Target, a thioredoxin family protein from Maribellus: MIVAKNEIVSAKLENLQNKYLLEILDNSFQFNPEMRLSTVYEDTLSFIDILSKEPKLIFYFSGLTCESCVQSELLRLKGKSKDIDSDNIILLVAYENIRSLFLMCRSNEVNYPAYIILEDSFGLNADAQHLPYYFVADDYLWMKDFFAIDQNTPEITDKYLEIIFSKYFQ

Starting antibody Fv, numbered sequentially along each chain: VH: QVQLQQWGAGLLKPSETLSLTCAVYGVSERRYISYWIRQPPGKGLEWIGEIWSRGYGFYNPSLKSRVTISVDTSKNQFSLKLSSVTAADTAVYYCARLLLYDDVFPDDDTYIWGQGTMVTVSS VL: DIQMTQSPSSLSASVGDRVTITCRASQSIDITVNWYQQKPGKAPKLLIYANHFLDSGVPSRFSGSGSGTDFTLTISSLQPEDFATYYCQQENSDSGTFGQGTKLEIK

Predicted starting complex, target first:
């Protein structure tokens, strides 16, 4: 019991330390407006095309993100966003093809705009670790409020979403 | 009302190419996925493949080398070609289409089947 | 190259019975399962998509469950119109394999 508890606490500490470092490193980033995206409907567009003067909350994940982790986070996001216009929330996904995106959207009843990134990644430090994350963006193209998701501390993610919805979407 | 009508030659000789066409009526323009599925007599369903409205195709690996699925958006039609047929390709061939009505989450999606075409490959 | 094995291949049941049909996938990676009903001489009809969601107009006595390699279709109280052949279908990034079917007959 005590040894197993210490191993759990130590793992959480390491994950939180990594999260804090990523949030320092990746929270000062200017996006490429020409980053290529694709919809499930085979339309190709640029990153600037999905942005506006109004802020967007972006949830990024990849095929390396565990399926249950994506499902849990989508459920959390839906629960927290009931009063938010679904067009203010965007999924960016590093999946292999449009069929994979379509099947994920159907199985999770996704009602947010969702896009495949046709580039390798944004080039963030979090991308080198294959981590899912949130951030806020508008057509000024600067990273805002970057948040690396740590599924071992889901209460912190709940708080992040509450803060973001209050800050940008009231 | 949305309907699918399918047609093509129902009797082939070995080594010929099977060619079937499916036309979609009762809808003018939508995003969609178009499917071909077959069923040998007395046996189960087999997925042949699908084509998305702008040309992305996905094919059963066991058939992929012989299959071409095409879409003609101007006629609202899609087709199946299966080359080098044998008796094992004798089946009822179904076309189907999933109509996607919304851009974000399609809560009105409609999955529609053709009537089926019996294709017999003689010996 | 994913195979779907349905069991049983045929089943006799009475009206009012609870019926369970199972599909097993040869691999568990990124698979969701659809369920179809087919009556003789007719095209298949979608019942369940993405493991457990009912298609529009499908009676609530039908339910789907499962994950990983094992998936189940349940009919909670069999009705006369439910006697048909049932197929599972897996979908993943590049395939859509059907099971061999389960024929449900009236006892």
């Amino acid at each position: 019991m005590i040894v197993a508890k210490n191993e759990i606490v130590s793992a959480k500490l390491e994950n939180l330390q990594n999260k804090y470092l990523l949030e320092i490193l990746d929270n000062s980033f200017q996006f490429n407006p020409e980053m290529r995206l694709s919809t499930v409907y085979e339309d190709t567009l640029s990153f600037i095309d999905i942005l506006s003067k109004e802020p967007k909350l972006i949830f990024y994940f990849s095929g390396l993100t565990c399926e249950s982790c994506v499902q849990s986070e989508l459920l959390r996001l839906k629960g927290k966003s009931k009063d938010i216009d679904s067009d203010n929330i965007i999924l960016l996904v590093a999946y292999e093809n449009i069929r994979s995106l379509f099947l994920m959207c159907r199985s999770n009843e996704v009602n947010y705009p969702a896009y495949i990134i046709l580039e390798d990644s944004f080039g963030l430090n979090a991308d080198a670790q294959h981590l899912p994350y949130y951030f806020v963006a508008d057509d000024y193209l600067w990273m805002k409020d970057f948040f690396a998701i740590d599924q071992n501390t889901p209460e912190i993610t709940d708080k992040y979403l509450e803060i973001i919805f209050s800050k940008y979407f009231q | 009302q949305v309907q699918l009508q399918q047609w093509g030659a129902g009797l082939l000789k070995p080594s010929e190419t099977l060619s079937l066409t499916c036309a979609v009526y009762g809808v003018s323009e939508r995003r969609y996925i178009s499917y071909w599925i077959r069923q040998p007599p007395g046996k189960g369903l087999e997925w042949i493949g699908e084509i998305w409205s702008r040309g992305y195709g996905f094919y059963n690996p066991s058939l992929k080398s012989r299959v071409t699925i095409s879409v003609d958006t101007s006629k609202n039609q899609f087709s199946l070609k299966l080359s080098s047929v044998t008796a094992a390709d004798t089946a009822v061939y179904y076309c189907a289409r999933l109509l996607l009505y919304d851009d974000v989450f399609p809560d009105d999606d409609t999955y529609i089947w053709g009537q089926g075409t019996m294709v017999t490959v003689s010996s | 190259d994913i195979q779907m094995t349905q069991s049983p291949s045929s089943l006799s049941a009475s009206v009012g019975d609870r019926v369970t049909i199972t599909c097993r996938a040869s691999q568990s990676i990124d698979i969701t399962v659809n369920w179809y009903q087919q009556k003789p001489g007719k095209a298949p009809k979608l019942l369940i998509y993405a493991n457990h969601f009912l298609d529009s107009g499908v009676p609530s006595r039908f339910s789907g469950s499962g994950s990983g390699t094992d998936f189940t279709l349940t009919i909670s109280s069999l009705q006369p119109e439910d006697f048909a052949t049932y197929y599972c279908q897996q979908e993943n990034s590049d395939s859509g394999t059907f099971g061999q079917g389960t024929k449900l007959e009236i006892k």

The site combined the target's Val40–Asp43 segment with a helix and its flanking loops, from Glu96 to Tyr112. Heavy-chain Trp52 spanned both parts, while heavy-chain Glu50 and light-chain Glu91 formed salt bridges with target Arg99. All structures and effects on binding were computed predictions, not measurements.

The first variant combined heavy-chain L100F with light-chain N92Y and D94S, and scored far below the start. Heavy-chain Leu100 had rested against target Tyr41 and Phe102, and light-chain Asn92 had made a backbone hydrogen bond with target Arg99. The larger rings may have fitted poorly, but the complex was too uncertain to show this.

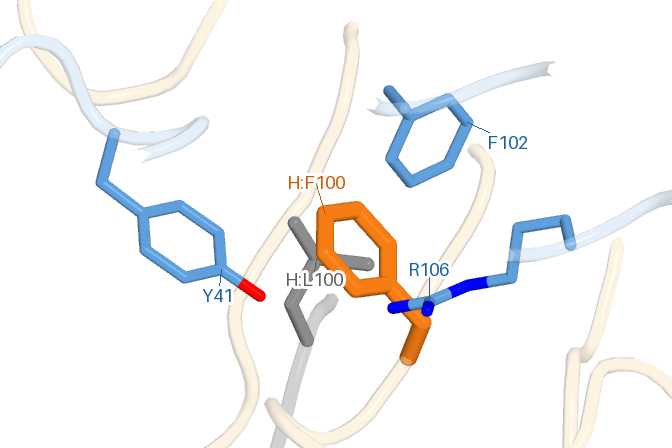
Heavy-chain L100F near target Tyr41, Phe102 and Arg106, with the old side chain gray, the new one orange and target residues blue. Dashes in these pictures mark polar contacts in a single prediction; the text counts only contacts that most of the models share.

With heavy-chain S53R and light-chain F53Y and N92Q, predicted affinity fell. Heavy-chain Arg53 gained a salt bridge to target Asp43 while its neighbour Arg54 lost one, suggesting competition for the carboxylate. Light-chain Tyr53 hydrogen-bonded to target Glu109 but left Ser107. Light-chain Gln92 kept the backbone bond to target Arg99, although light-chain Glu91 lost its salt bridge there.

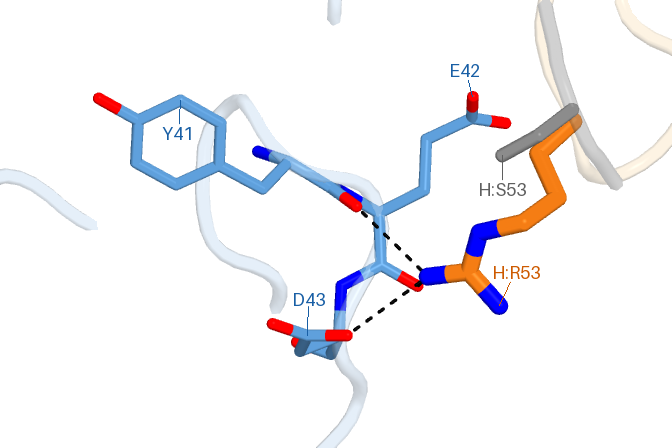
Heavy-chain S53R near target Tyr41, Glu42 and Asp43, with the old binder overlaid on the new pose.

Heavy-chain R54Y and L98I with light-chain D94E had a strongly negative predicted effect. No reliable placement emerged, but tyrosine could not reproduce the salt bridge from heavy-chain Arg54 to target Asp43, which was one plausible cost. The other mutated residues had only grazed the target.

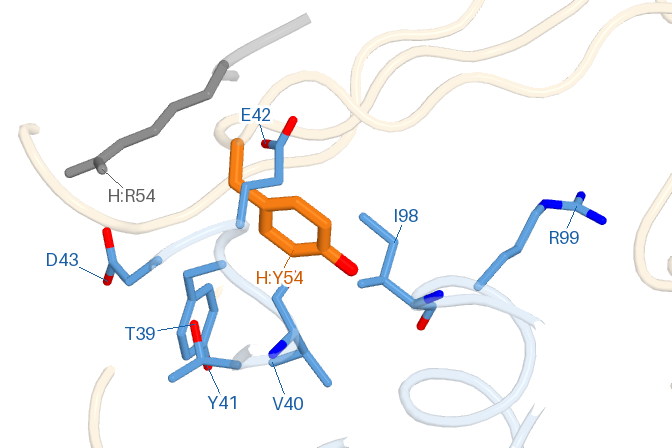
Heavy-chain R54Y overlaid on the earlier pose, near target Tyr41, Glu42 and Asp43.

Light-chain N92F and S95K scored far below the start. Both original residues had made backbone hydrogen bonds with target Arg99. Added bulk and a positive charge near that arginine may have disturbed the loop, though the new contacts could not be established.

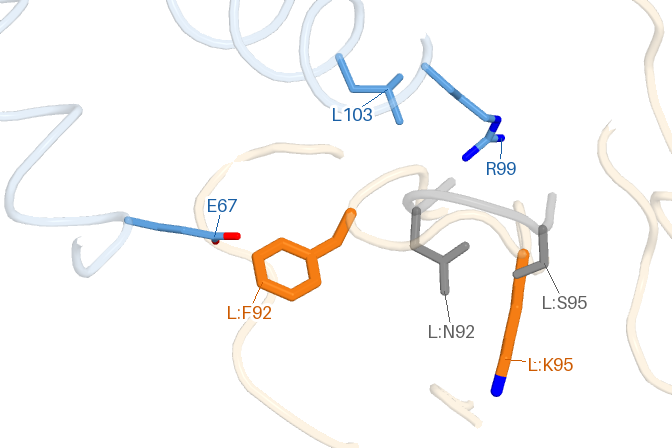
Light-chain N92F and S95K with target Glu67, Arg99 and Leu103.

Next came heavy-chain E50Y and F105Y with light-chain D94A, and predicted affinity fell sharply. E50Y removed a charged partner of target Arg99, while F105Y added a hydroxyl to a ring that had lain against target Glu109 and Asn111. The lost charge was a reasonable suspect, but no dependable structure confirmed it.

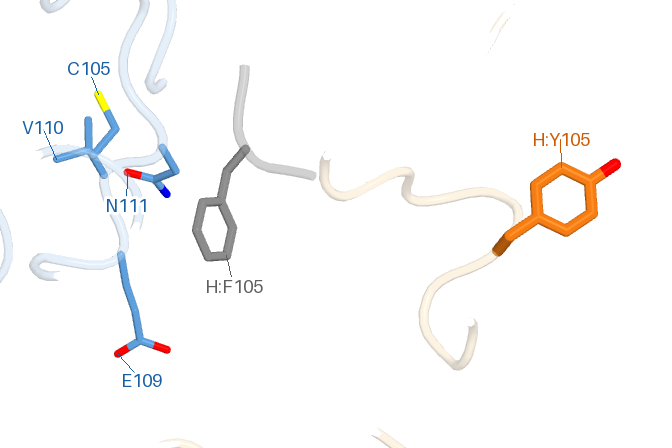
Heavy-chain F105Y overlaid on the earlier pose, near target Glu109 and Asn111.

Heavy-chain R54K with light-chain D30E scored above the start and became the best design so far. Heavy-chain Lys54 preserved arginine's contacts with target Glu42 and its salt bridge to Asp43. The longer light-chain Glu30 reached target Glu67, although the like charges remained close. Heavy-chain Phe105 gained contact with target Val40, and heavy-chain Leu100 left target Tyr41. Neither mutation could be credited alone.

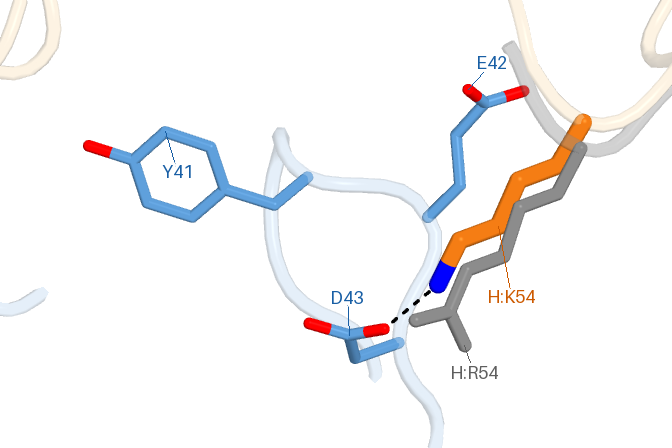
Heavy-chain R54K with target Tyr41, Glu42 and Asp43.

On that background, heavy-chain Y56T and D107T with light-chain H52S had a positive predicted effect and were carried forward. Heavy-chain Thr56 still lay against target Glu42 and Ile98, and now hydrogen-bonded to Glu42 through both side chain and backbone. D107T removed a negative charge near target Glu109, so better bonding and less repulsion may both have helped. Light-chain position 52 made no lasting contact before or after.

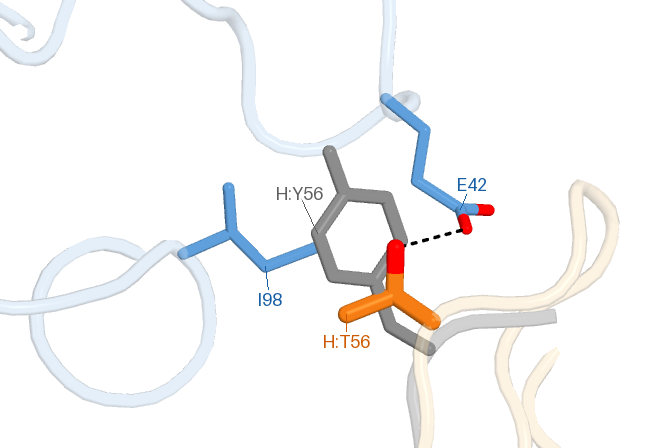
Heavy-chain Y56T with target Glu42 and Ile98.

Heavy-chain E50Y and S53N scored far below the best design so far, and the antibody could not be placed reliably. Heavy-chain Ser53 had made a backbone hydrogen bond with target Glu42. This second drop involving E50Y strengthened the inference that the salt bridge to target Arg99 mattered, without isolating it.

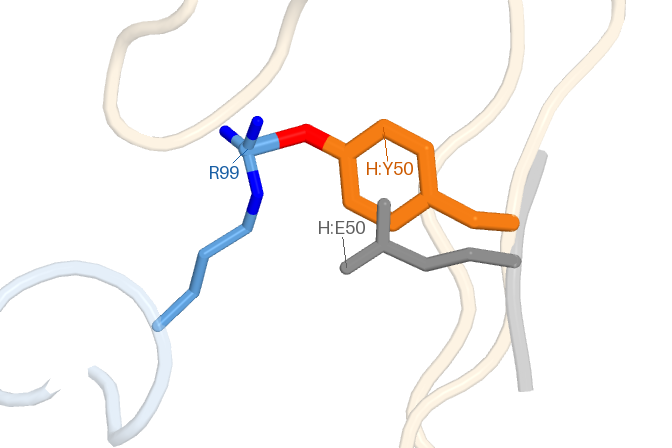
Heavy-chain E50Y with target Arg99.

After heavy-chain I33R and light-chain S93T, predicted affinity fell steeply. Heavy-chain Ile33 had sat against target Phe102, a nonpolar surface that the charged arginine only brushed. Light-chain Thr93 lost serine's hydrogen bonds to target Glu96 and Asn97, perhaps because its extra methyl shifted the loop.

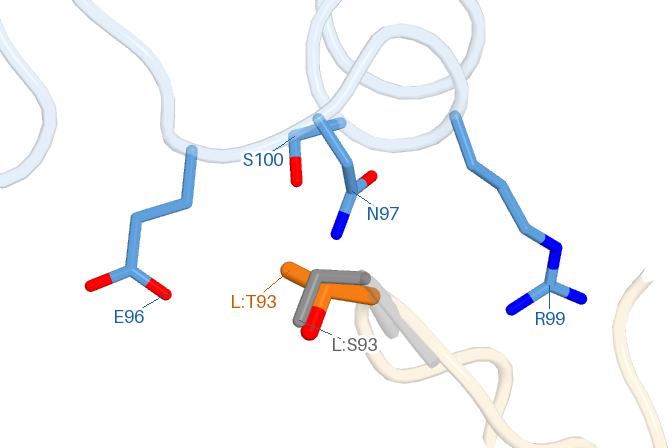
Light-chain S93T with target Glu96, Asn97, Arg99 and Ser100.

With heavy-chain P106Y and Y111F and light-chain E30S, predicted affinity rose, and all three were kept. Heavy-chain Pro106 had touched target Phe102; the tyrosine instead lay against target Arg106, a common pairing of ring and cation. Light-chain Ser30 removed the like charge beside target Glu67, while heavy-chain Phe111 had no persistent contact. Heavy-chain Lys54 also gained a hydrogen bond to the target Tyr41 backbone. Together these apparently outweighed a lost salt bridge between light-chain Glu91 and target Arg106.

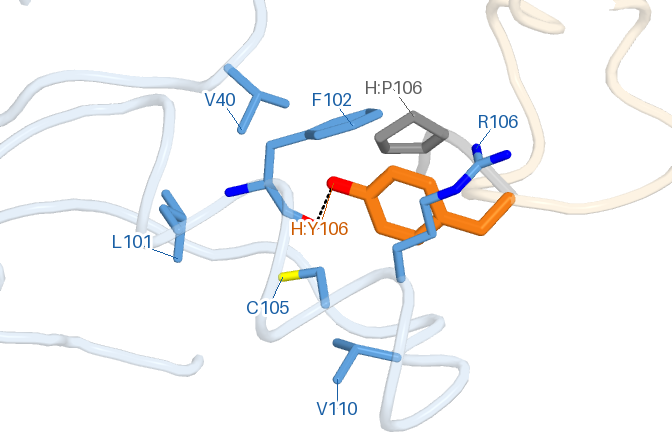
Heavy-chain P106Y near target Phe102 and Arg106, with the old binder overlaid on the new pose.

Heavy-chain L100F and light-chain N92Y returned, now without D94S, and scored far below the new best design. Heavy-chain Phe100 still met target Phe102. Light-chain Tyr92 traded the backbone bond with target Arg99 for a hydrogen bond to Glu67. Other contacts formed, but bonds to target Tyr41 and Glu96 disappeared, suggesting a costly rearrangement.

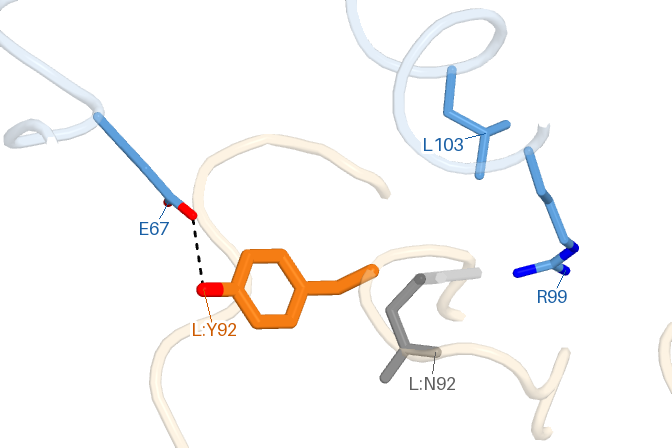
Light-chain N92Y with target Glu67, Arg99 and Leu103.

For heavy-chain R31V and F58D with light-chain S93Q, the predicted effect was strongly negative. Heavy-chain Arg31 had engaged target Val40 and Tyr41, heavy-chain Phe58 had covered target Asn97 through Arg99, and light-chain Ser93 had bonded to target Glu96 and Asn97. Replacing a ring with a small acid probably sacrificed packing, but the uncertain structure left the cause open.

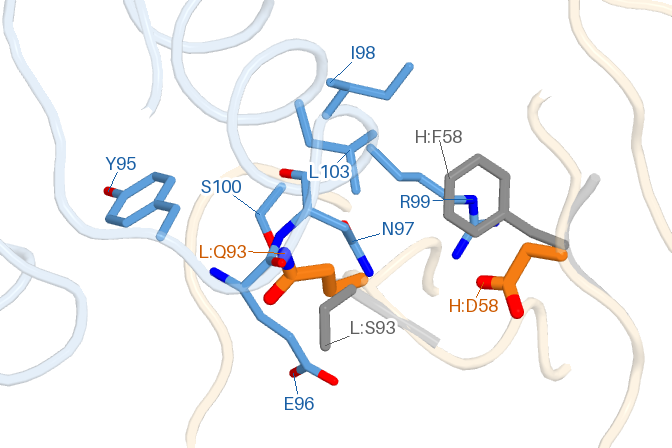
Light-chain S93Q and heavy-chain F58D overlaid on the earlier pose, near target Glu96, Asn97, Ile98 and Arg99.

Heavy-chain D102F and Y106I with light-chain I29R left predicted affinity essentially unchanged and were not kept. Heavy-chain Ile106 lost tyrosine's contact with target Arg106. Heavy-chain Phe102 gained a backbone bond with target Tyr41 as heavy-chain Lys54 lost its own, so gains may have offset losses. Light-chain position 29 stayed out of steady contact.

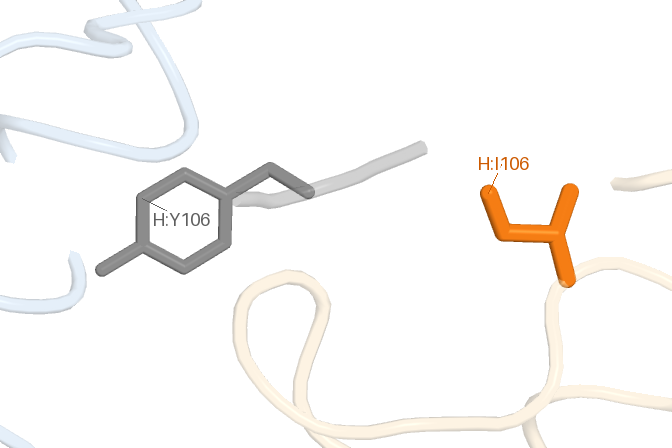
Heavy-chain Y106I, with the old binder overlaid on the new pose and no target residue near enough to draw.

Heavy-chain W52Y with light-chain D94V scored far below the best design so far. Heavy-chain Tyr52 retained target Ile98 and Arg99 but gave up Val40, Glu42 and Phe102, presumably because one ring could not span what the indole had. Removing the light-chain Asp94 charge near target Glu96 did not rescue the variant.

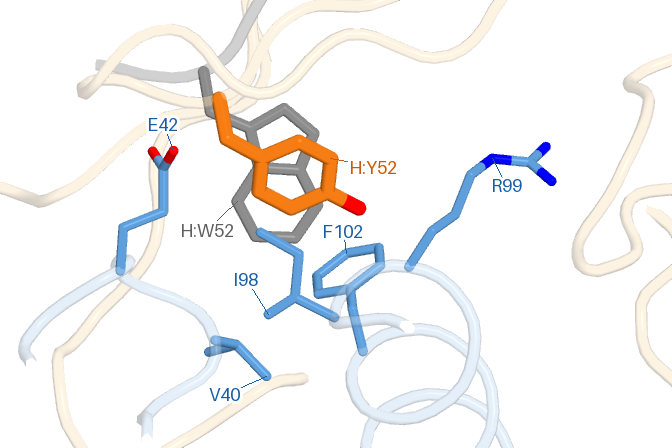
Heavy-chain W52Y with target Val40, Glu42, Ile98, Arg99 and Phe102.

With heavy-chain F58I and L100P, predicted affinity fell markedly. Heavy-chain Ile58 reached target Arg99 but no longer Asn97 or Ile98, and heavy-chain Pro100 lost target Phe102. The salt bridge from heavy-chain Asp109 to target Arg106 also vanished, possibly because proline reshaped the loop.

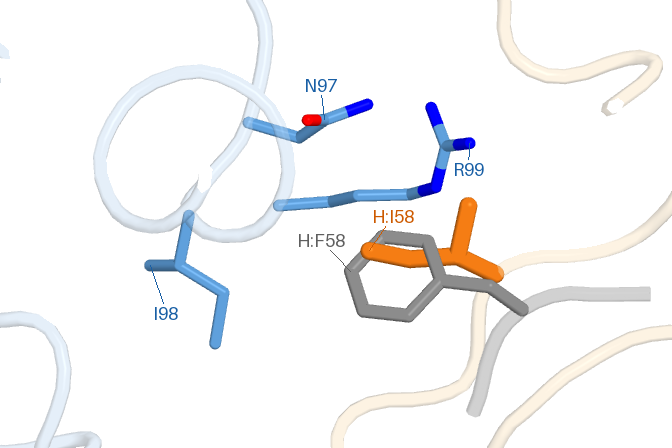
Heavy-chain F58I with target Asn97, Ile98 and Arg99.

Heavy-chain Y106P, a reversion, together with light-chain F53G and S95P had a large negative predicted effect. These positions lost their respective contacts with target Arg106, with Ser107 and Glu109, and with Arg99. Light-chain Asn92 and Ser93 lost hydrogen bonds too, suggesting that Pro95, which lacks a backbone NH, distorted their loop. A new salt bridge from light-chain Asp94 to target Arg99 did not compensate.

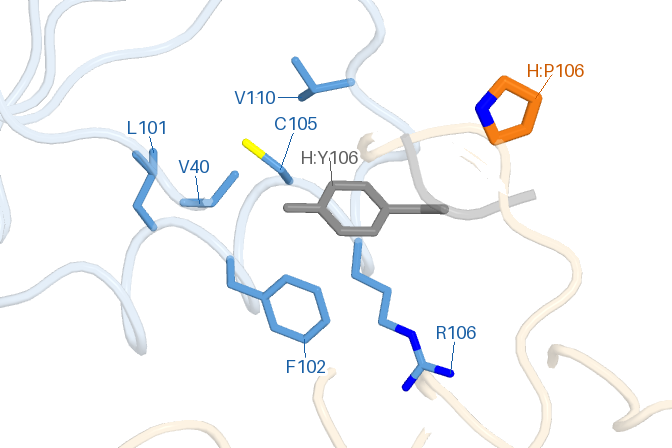
Heavy-chain Y106P with target Phe102, Cys105 and Arg106.

The best design overall carried heavy-chain R54K, Y56T, P106Y, D107T and Y111F, plus light-chain D30S (by way of Glu30) and H52S. It scored far above the start, with a confidently predicted interface.

Final sequence: VH: QVQLQQWGAGLLKPSETLSLTCAVYGVSERRYISYWIRQPPGKGLEWIGEIWSKGTGFYNPSLKSRVTISVDTSKNQFSLKLSSVTAADTAVYYCARLLLYDDVFYTDDTFIWGQGTMVTVSS VL: DIQMTQSPSSLSASVGDRVTITCRASQSISITVNWYQQKPGKAPKLLIYANSFLDSGVPSRFSGSGSGTDFTLTISSLQPEDFATYYCQQENSDSGTFGQGTKLEIK

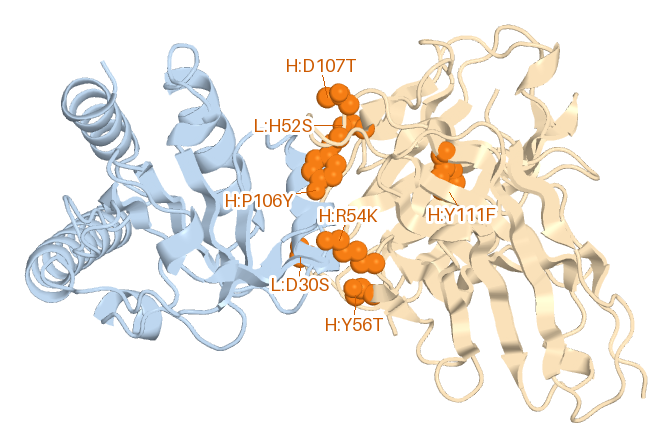
The final complex, with the target pale blue, the binder pale orange and side chains differing from the start as orange spheres.

The predictions favored surrounding target Arg99 with acids at heavy-chain 50 and light-chain 91, and with backbone bonds from the small, polar light-chain Asn92 and Ser95, while light-chain Ser93 held target Glu96 and Asn97. Over target Ile98 and Phe102, they favored the broad rings of heavy-chain Trp52 and Phe58 and the aliphatic heavy-chain Ile33 and Leu100. Target Glu42 and Asp43 were suited by a small hydroxyl at heavy-chain 56 and a positive charge at heavy-chain 54. Aromatics at light-chain 53 and heavy-chain 106 covered the end of the helix, though the latter appeared more negotiable.

The predictions also favored neutral residues at light-chain 30 and heavy-chain 107, near target glutamates. They argued against bulk or proline at light-chain 92, 93 and 95, charges in place of hydrophobic contacts, smaller central aromatics and loss of heavy-chain Glu50. Because every variant combined mutations, each of these preferences remained an inference.